Substitutions in a nanobody directed at a Coemansia ACB domain-containing protein

The site on this ACB domain-containing protein from Coemansia mixed acidic, basic and hydrophobic side chains across helices and loops. The chemical problem for a nanobody was to cover the nonpolar surface without leaving nearby charges poorly paired. All structures and effects on binding below were computed predictions, presumably reasonable, and none was measured.

Target sequence: MSFVITNEELKSLHADNPANEVKVAIETAATSDDDGSKQALLAKFLAASKEVTTLTKTPSNDVKLTLYALYKQGLGATPTKPGMLDFVGKKKYEAWEGKKNLKTDEAQQQYIDQVEELKKAEKI

Starting nanobody: EVQLVESGGGVVQPGGSLRLSCVASRIIVRENDMAWYRQTPGNQRDWLATIDPRRMLFYADSVKGRFTVSRDNAKNTVYLQMNSLRPEDTALYYCRDDGRGYWGQGTLVTVSS

The two are predicted to dock like this:
């Protein structure tokens, strides 16, 4: 079964040879997306993931771990347990375990909301 | 074979700055968590900073605000900018590919008056 990308931002990202998990997320959202709402949400989610890199105030490690967990869950990624020696990878895995029951669209929305909160804090 | 080669260590006065480099071969640094550690004699290696594939940055409390980790994908290189150095920062500094478990050989930083 093929996918049909109708969202212009996702078309551009898909053609730009993105990381494999992003490419798969776009193709999954474009599979059976009758009204374009899955693609629109994914486009907002991916835009938020770019915006978070422009913030000048550094969030706490805990907030960063939450963002990581929601990002991976929002892409529909399957977690791989880290090796014993991967310090940050263990913390990332633990944070993501706490989010693994979220549906991908729920994780995408929560990610967007978290980035909006960080943007508000930066303005204050 | 995989190689991580650290450089940029040396002797510096308290309050000084150094920039460490970690050049990788046979791996691609943007694919995994890349991290900096340090070790003093008789102690375990302490984690300092991590840059992940999406350039999310993590820091140990002991170096937050003074050290900055970064990556140049085109040069396949990870950096550690160390500012406001203190005598207790004296250590052997290691780069590591945390995803694959490869270590560099280390570069020595000495901070002394």
């Amino acid at each position: 079964m093929s996918f049909v990308i109708t969202n212009e931002e996702l078309k551009s990202l898909h053609a730009d040879n993105p990381a494999n998990e992003v490419k798969v997320a776009i193709e999954t959202a474009a599979t059976s997306d009758d009204d374009g709402s899955k693609q629109a949400l994914l486009a907002k989610f991916l835009a938020a993931s770019k915006e978070v890199t422009t913030l000048t105030k550094t969030p706490s490690n805990d907030v960063k771990l939450t963002l990581y967990a929601l990002y991976k869950q929002g892409l529909g990624a399957t977690p791989t347990k880290p090796g014993m020696l991967d310090f940050v990878g263990k913390k990332k895995y633990e944070a993501w375990e706490g989010k693994k029951n979220l549906k991908t669209d729920e994780a995408q929305q929560q990610y967007i909301d978290q980035v909006e909160e960080l943007k508000k804090a930066e303005k204050i | 074979e995989v190689q991580l080669v650290e450089s940029g260590g040396g002797v510096v006065q308290p309050g000084g700055s150094l920039r460490l480099s970690c050049v990788a071969s046979r791996i691609i640094v943007r694919e995994n968590d890349m991290a900096w550690y340090r070790q003093t004699p008789g102690n375990q290696r302490d984690w300092l900073a991590t840059i992940d594939p999406r350039r999310m940055l993590f820091y140990a409390d002991s170096v937050k605000g003074r050290f900055t980790v970064s990556r140049d994908n085109a040069k396949n290189t990870v950096y550690l900018q160390m500012n406001s150095l203190r005598p207790e920062d004296t250590a052997l500094y290691y780069c590591r590919d945390d995803g694959r478990g490869y270590w560099g050989q280390g570069t020595l930083v000495t901070v002394s008056s």

Numbering ran sequentially along each chain, without an antibody scheme. Residues belong to the nanobody unless marked as the target's. Each design was built on and compared with the template, the best sequence up to that point.

Design 1. The substitutions were R to K at position 54 (CDR2), which lay against target Y71, and R to F at position 96 (CDR3), which grazed target L85 and D86. Predicted affinity decreased sharply. No reliable complex emerged, and the two arginine losses could not be separated.

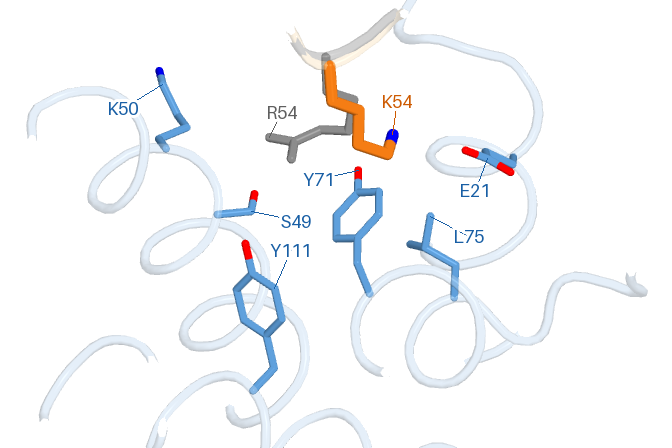
R to K at position 54, overlaid on the template pose near target S49, K50 and Y71, with the old side chain gray, the new one orange and target residues blue. In every panel, a dashed line is a polar contact in that particular model; only those that persist from model to model count as bonds in the text.

Design 2. This design combined D to E at position 33 (CDR1), R to S at position 96 and D to P at position 98 (CDR3). Both aspartates sat near target D86, D33 also formed a salt bridge with target K92, and R96 brushed the same loop. The design ranked lower, with an uncertain binding mode. Lengthening the acid may have disturbed its salt bridge, or proline may have distorted CDR3.

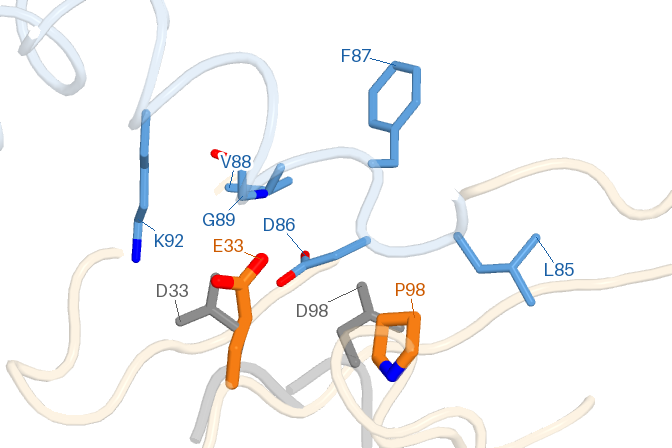
D to E at position 33 and D to P at position 98, overlaid on the template pose near target D86 and K92.

Design 3. The substitutions were R to I at position 54, beside target Y71; L to D at position 57 (CDR2), whose backbone hydrogen-bonded to target K64; and D to H at position 98, beside target D86. The modelled interaction became much weaker. Without a dependable pose, no single cause could be assigned.

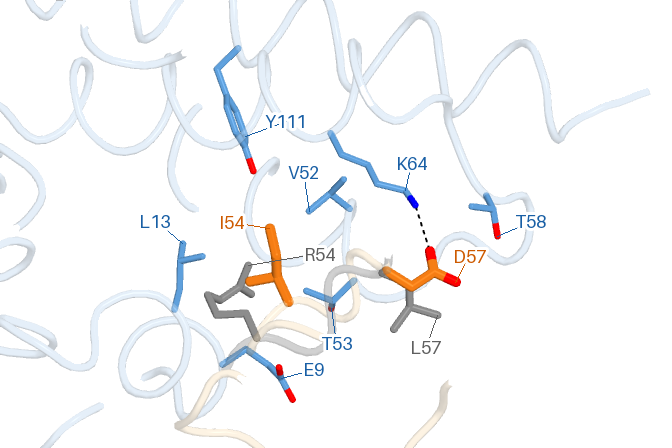
R to I at position 54 and L to D at position 57, with target V52, T53 and K64.

Design 4. R to H at position 54 alone replaced the side chain resting on target Y71. It was expected to hurt binding greatly, and the nanobody could not be placed reliably. Histidine, shorter and mostly neutral, probably lacked the reach or charge of arginine.

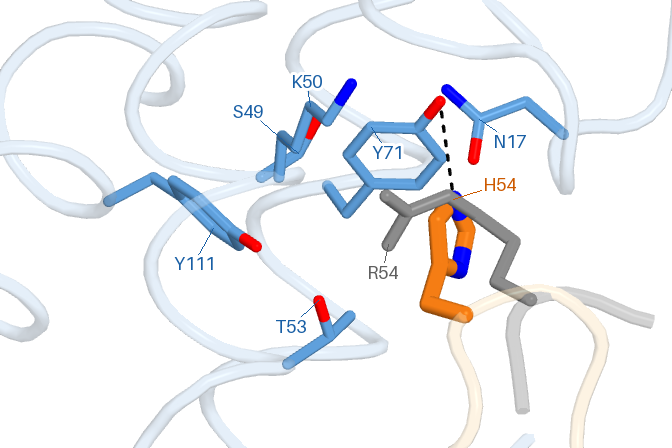
R to H at position 54, with target S49, T53 and Y71.

Design 5. D to H at position 98 alone replaced the acid touching target D86. Predicted affinity increased greatly, and this design became the template. H98 stayed against that aspartate, presumably without the repulsion between two carboxylates. Framework Y37 and R96 gained hydrogen bonds to the backbone of target L85 and M84, respectively, while Y59 lost one to target N61. In hindsight, the CDR2 substitutions probably explained design 3.

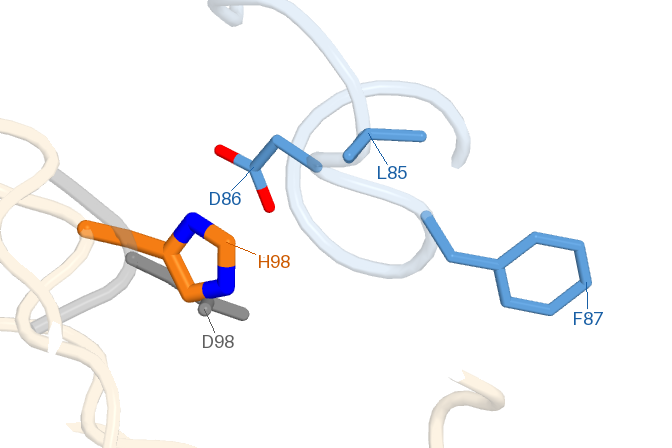
D to H at position 98, with target L85, D86 and F87.

Design 6. The substitutions were E to I at position 31 (CDR1), R to L at position 55 (CDR2) and R to S at position 100 (CDR3), none of which had steadily touched the target. The design ranked higher, and all three were carried forward. I31 covered target P18 and A19, and L55 met target T53, while S100 made no lasting contact. R30 also reached target P18, M56 reached target V52, and R54 gained a salt bridge with target D16. Added nonpolar contact was a plausible reason, though no substitution was isolated.

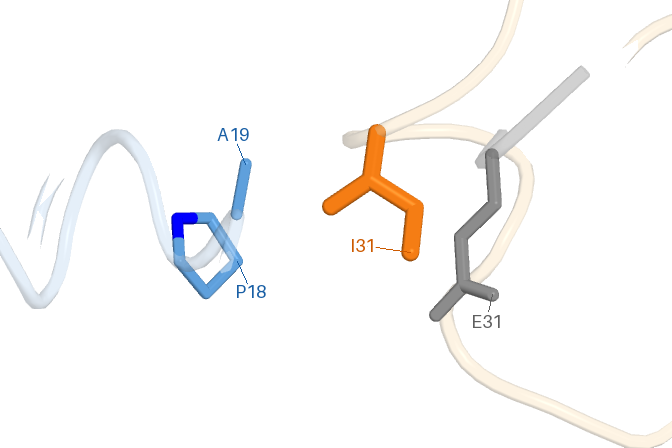
E to I at position 31, with target P18 and A19.

Design 7. This design carried R to L at position 30 (CDR1), R to L at position 54 and F to K at position 58 (CDR2). R30 had touched target P18, R54 had bonded to target D16 and the S49 backbone, and F58 had nestled among target K64, L65, V88 and K92. The combination was expected to reduce affinity severely. No trustworthy pose remained, perhaps because a salt bridge was removed and a positive charge placed between two target lysines.

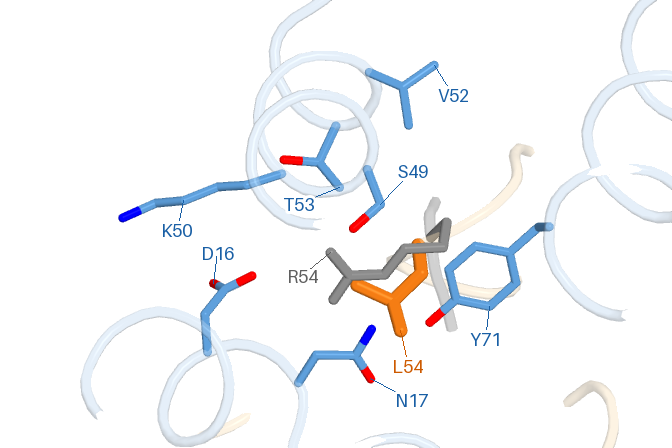
R to L at position 54, overlaid on the template pose near target D16, S49 and Y71.

Design 8. F to I at position 58 alone replaced the ring among target K64, L65, V88 and K92. The design ranked far lower and had no well-defined complex. Hydrophobicity was apparently insufficient, as a smaller, branched side chain probably could not span this patch.

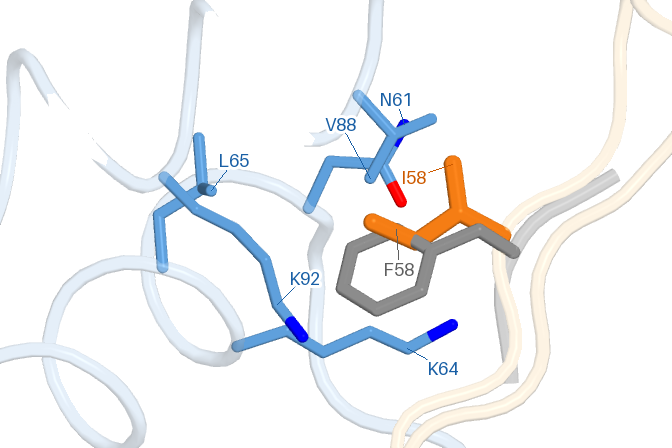
F to I at position 58, with target K64, L65, V88 and K92.

Design 9. D to W at position 52 (CDR2) replaced a salt-bridge partner of target K92. Predicted affinity fell steeply, and placement became uncertain. Tryptophan could not offset the lysine's charge and may also have crowded it.

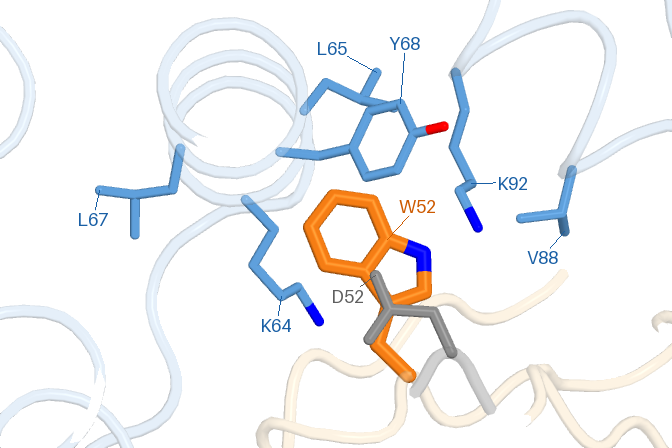
D to W at position 52, with target L65, Y68 and K92.

Design 10. H to D at position 98 restored the starting residue, where histidine now hydrogen-bonded to target D86. The modelled interaction weakened greatly, leaving no credible pose. This mirrored design 5 and again suggested repulsion between the acids.

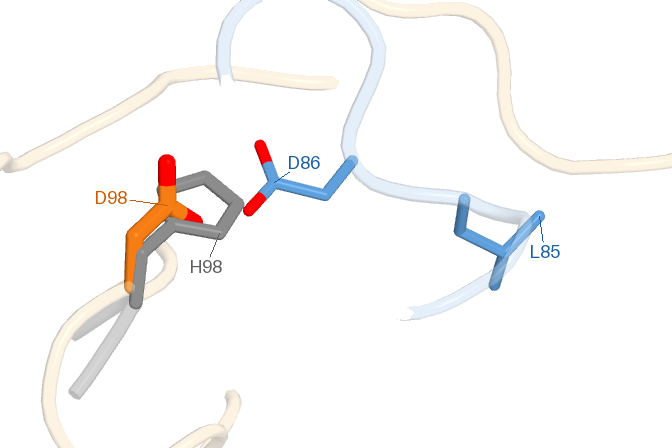
H to D at position 98, with target L85 and D86.

Design 11. L to N at position 55, against target T53, was paired with H to Y at position 98, against target D86. The pair was expected to hurt binding considerably. The complex was too uncertain to show whether lost nonpolar contact or the larger ring mattered more.

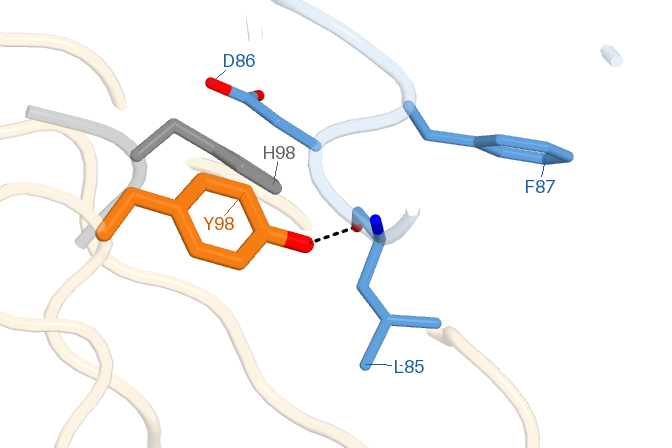
H to Y at position 98, with target L85, D86 and F87.

Design 12. The substitutions were T to D at position 50 (CDR2), R to S at position 54 and H to K at position 98, whose contacts had included target V88, D16 and D86, respectively. The design ranked far lower, without a settled pose. Any attraction between K98 and target D86 may have been outweighed by losing R54 and setting an acid against a valine.

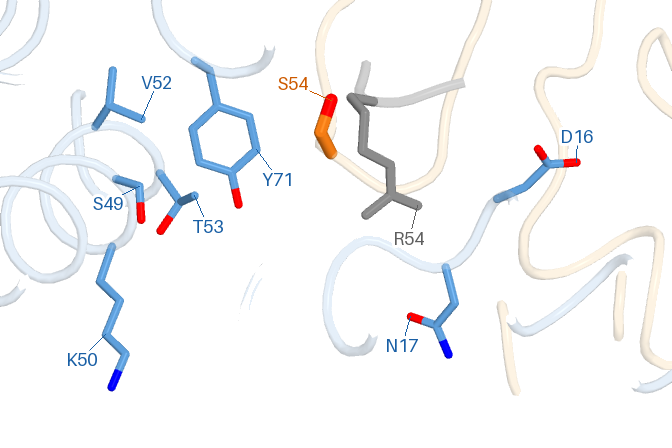
R to S at position 54, with target D16, S49 and Y71.

Design 13. This design combined I to F at position 27 (CDR1), touching target P18; D to F at position 33, paired with target K92; and L to M at position 57, bonded through its backbone to target K64. Predicted affinity dropped markedly. No reliable arrangement was found, and loss of the D33 salt bridge was one possible cause.

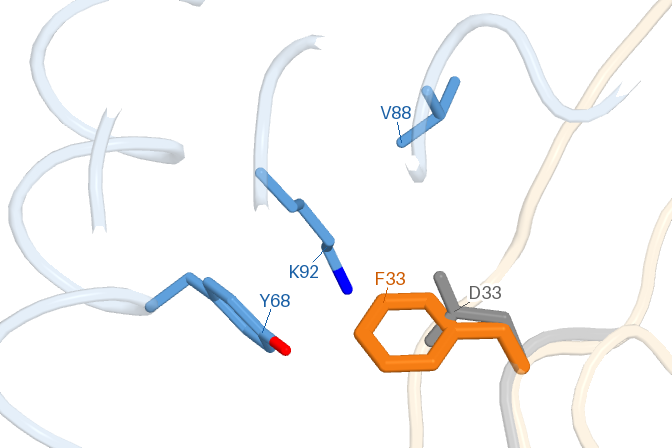
D to F at position 33, overlaid on the template pose near target Y68, V88 and K92.

Design 14. The substitutions were I to L at position 31, on target P18 and A19; R to G at position 54, paired with target D16; and H to S at position 98, on target D86. The modelled interaction grew far weaker and its geometry doubtful. Removing the whole R54 side chain could have sufficed, so little was learned about the other two.

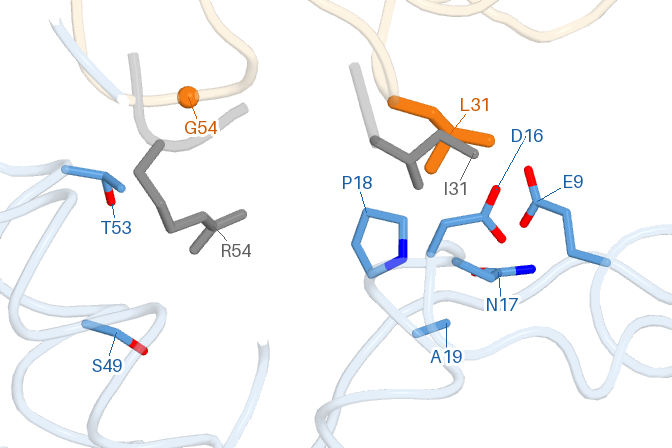
R to G at position 54 and I to L at position 31, with target D16, P18, A19 and S49.

Design 15. I to D at position 28 and N to T at position 32 altered two CDR1 residues without lasting target contacts. The pair was expected to enhance affinity, and the design became the template. D28 only grazed target P18, T32 still made no steady contact, and D52 settled against target K92. These small differences did not clearly explain the gain.

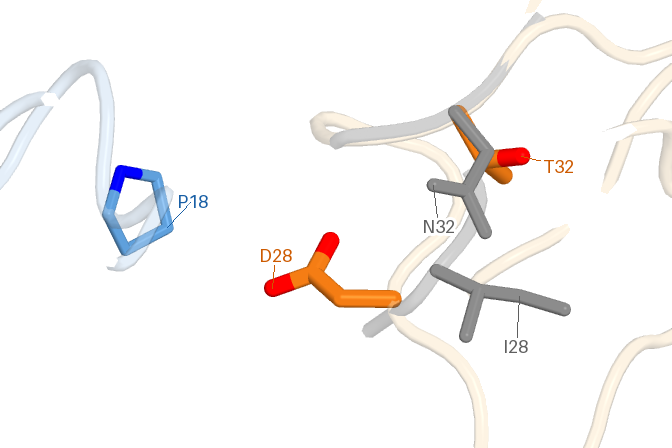
I to D at position 28 and N to T at position 32, with target P18.

Design 16. R to T at position 54 alone replaced the residue that bonded to target D16 and the S49 backbone and touched target N17 and Y71. Predicted affinity decreased greatly, with no dependable pose. Like histidine, threonine was presumably unable to reproduce this long, charged connection.

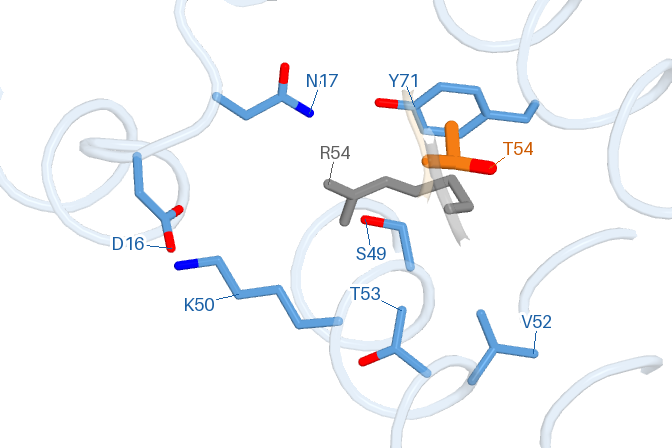
R to T at position 54, with target D16, N17, S49 and Y71.

Design 17. F to V at position 58, among target K64, L65, V88 and K92, accompanied H to Y at position 98, on target D86. The design ranked much lower. Y98 preserved the hydrogen bond, but V58 reached only target V88. M56 gained contact with target L65 and K92 at the expense of V52, and Y37 lost its hydrogen bond. An underfilled patch at position 58 would fit design 8, although tyrosine may have contributed.

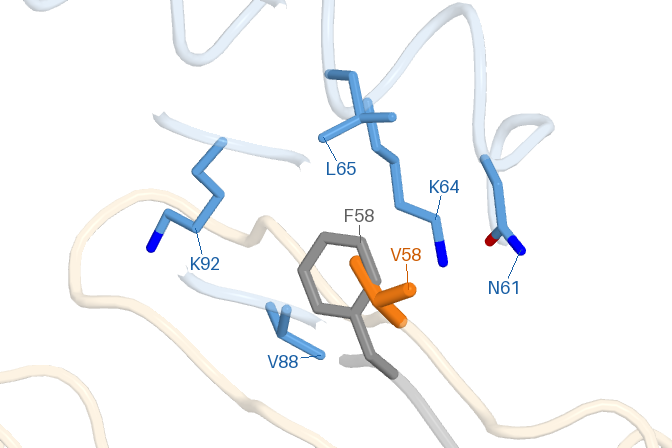
F to V at position 58, with target K64, L65, V88 and K92.

Design 18. The substitutions were D to F at position 33, paired with target K92; M to Y at position 56 (CDR2), on target V52 and K64; and F to Y at position 58, between target K64 and K92. They were expected to reduce affinity substantially. The pose was indeterminate, with crowding and a lost salt bridge both plausible causes.

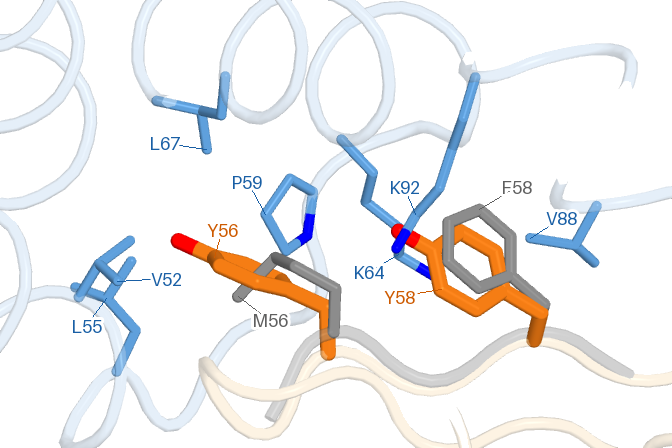
F to Y at position 58 and M to Y at position 56, overlaid on the template pose near target V52, K64, V88 and K92.

Design 19. This design carried I to E at position 31, on target P18 and A19; L to G at position 55, on target T53; and H to D at position 98, on target D86. The modelled interaction became far weaker. E31 and G55 made no lasting contacts, D98 again faced a like charge, and R96 lost its hydrogen bond to target M84, although Y59 regained its own to target N61. Reduced nonpolar contact and renewed repulsion probably acted together.

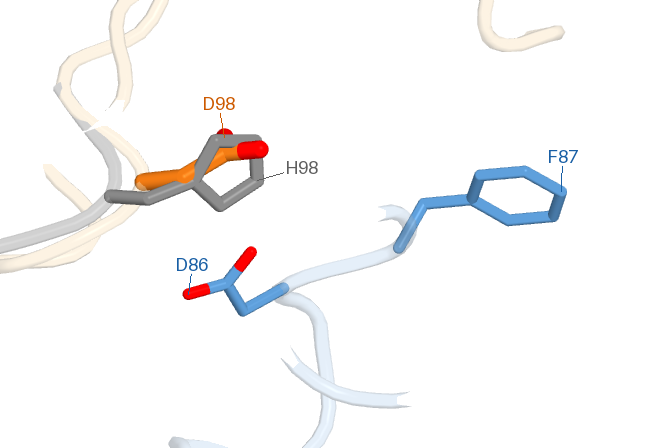
H to D at position 98, with the template overlaid on the new pose near target D86 and F87.

Design 15 was the best overall, ranking far above the start with a confidently predicted interface. It had acquired D28, I31, T32, L55, H98 and S100.

Final nanobody: EVQLVESGGGVVQPGGSLRLSCVASRIDVRITDMAWYRQTPGNQRDWLATIDPRLMLFYADSVKGRFTVSRDNAKNTVYLQMNSLRPEDTALYYCRDHGSGYWGQGTLVTVSS

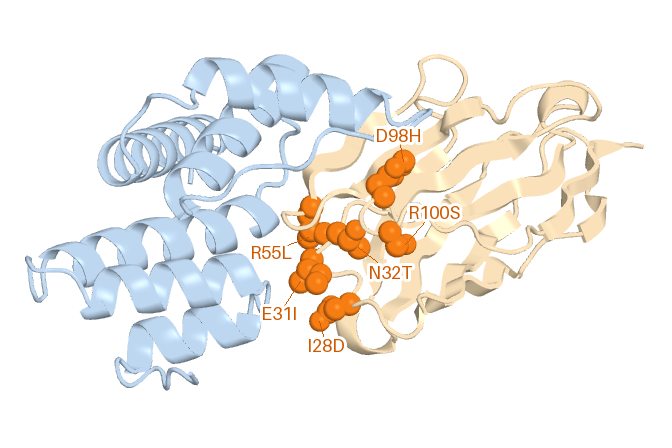
The final complex, with the target pale blue, the nanobody pale orange and side chains differing from the start as orange spheres.

Against this target, the predictions favored a long, cationic arginine at position 54 to reach target D16, S49 and Y71, and phenylalanine at position 58 to span target K64, L65, V88 and K92. They also favored aspartate at position 52 for target K92 and histidine at position 98 for target D86. Single substitutions supported each of these. Support for D33 and for nonpolar I31 and L55 came only from combined changes. W47 and T50 covered target V88, while Y37 and R96 bonded to the backbone of the same target loop. The predictions argued against an acid facing target D86, bulk in place of charge at position 52, small aliphatic residues at position 58 and any of the tested replacements for R54.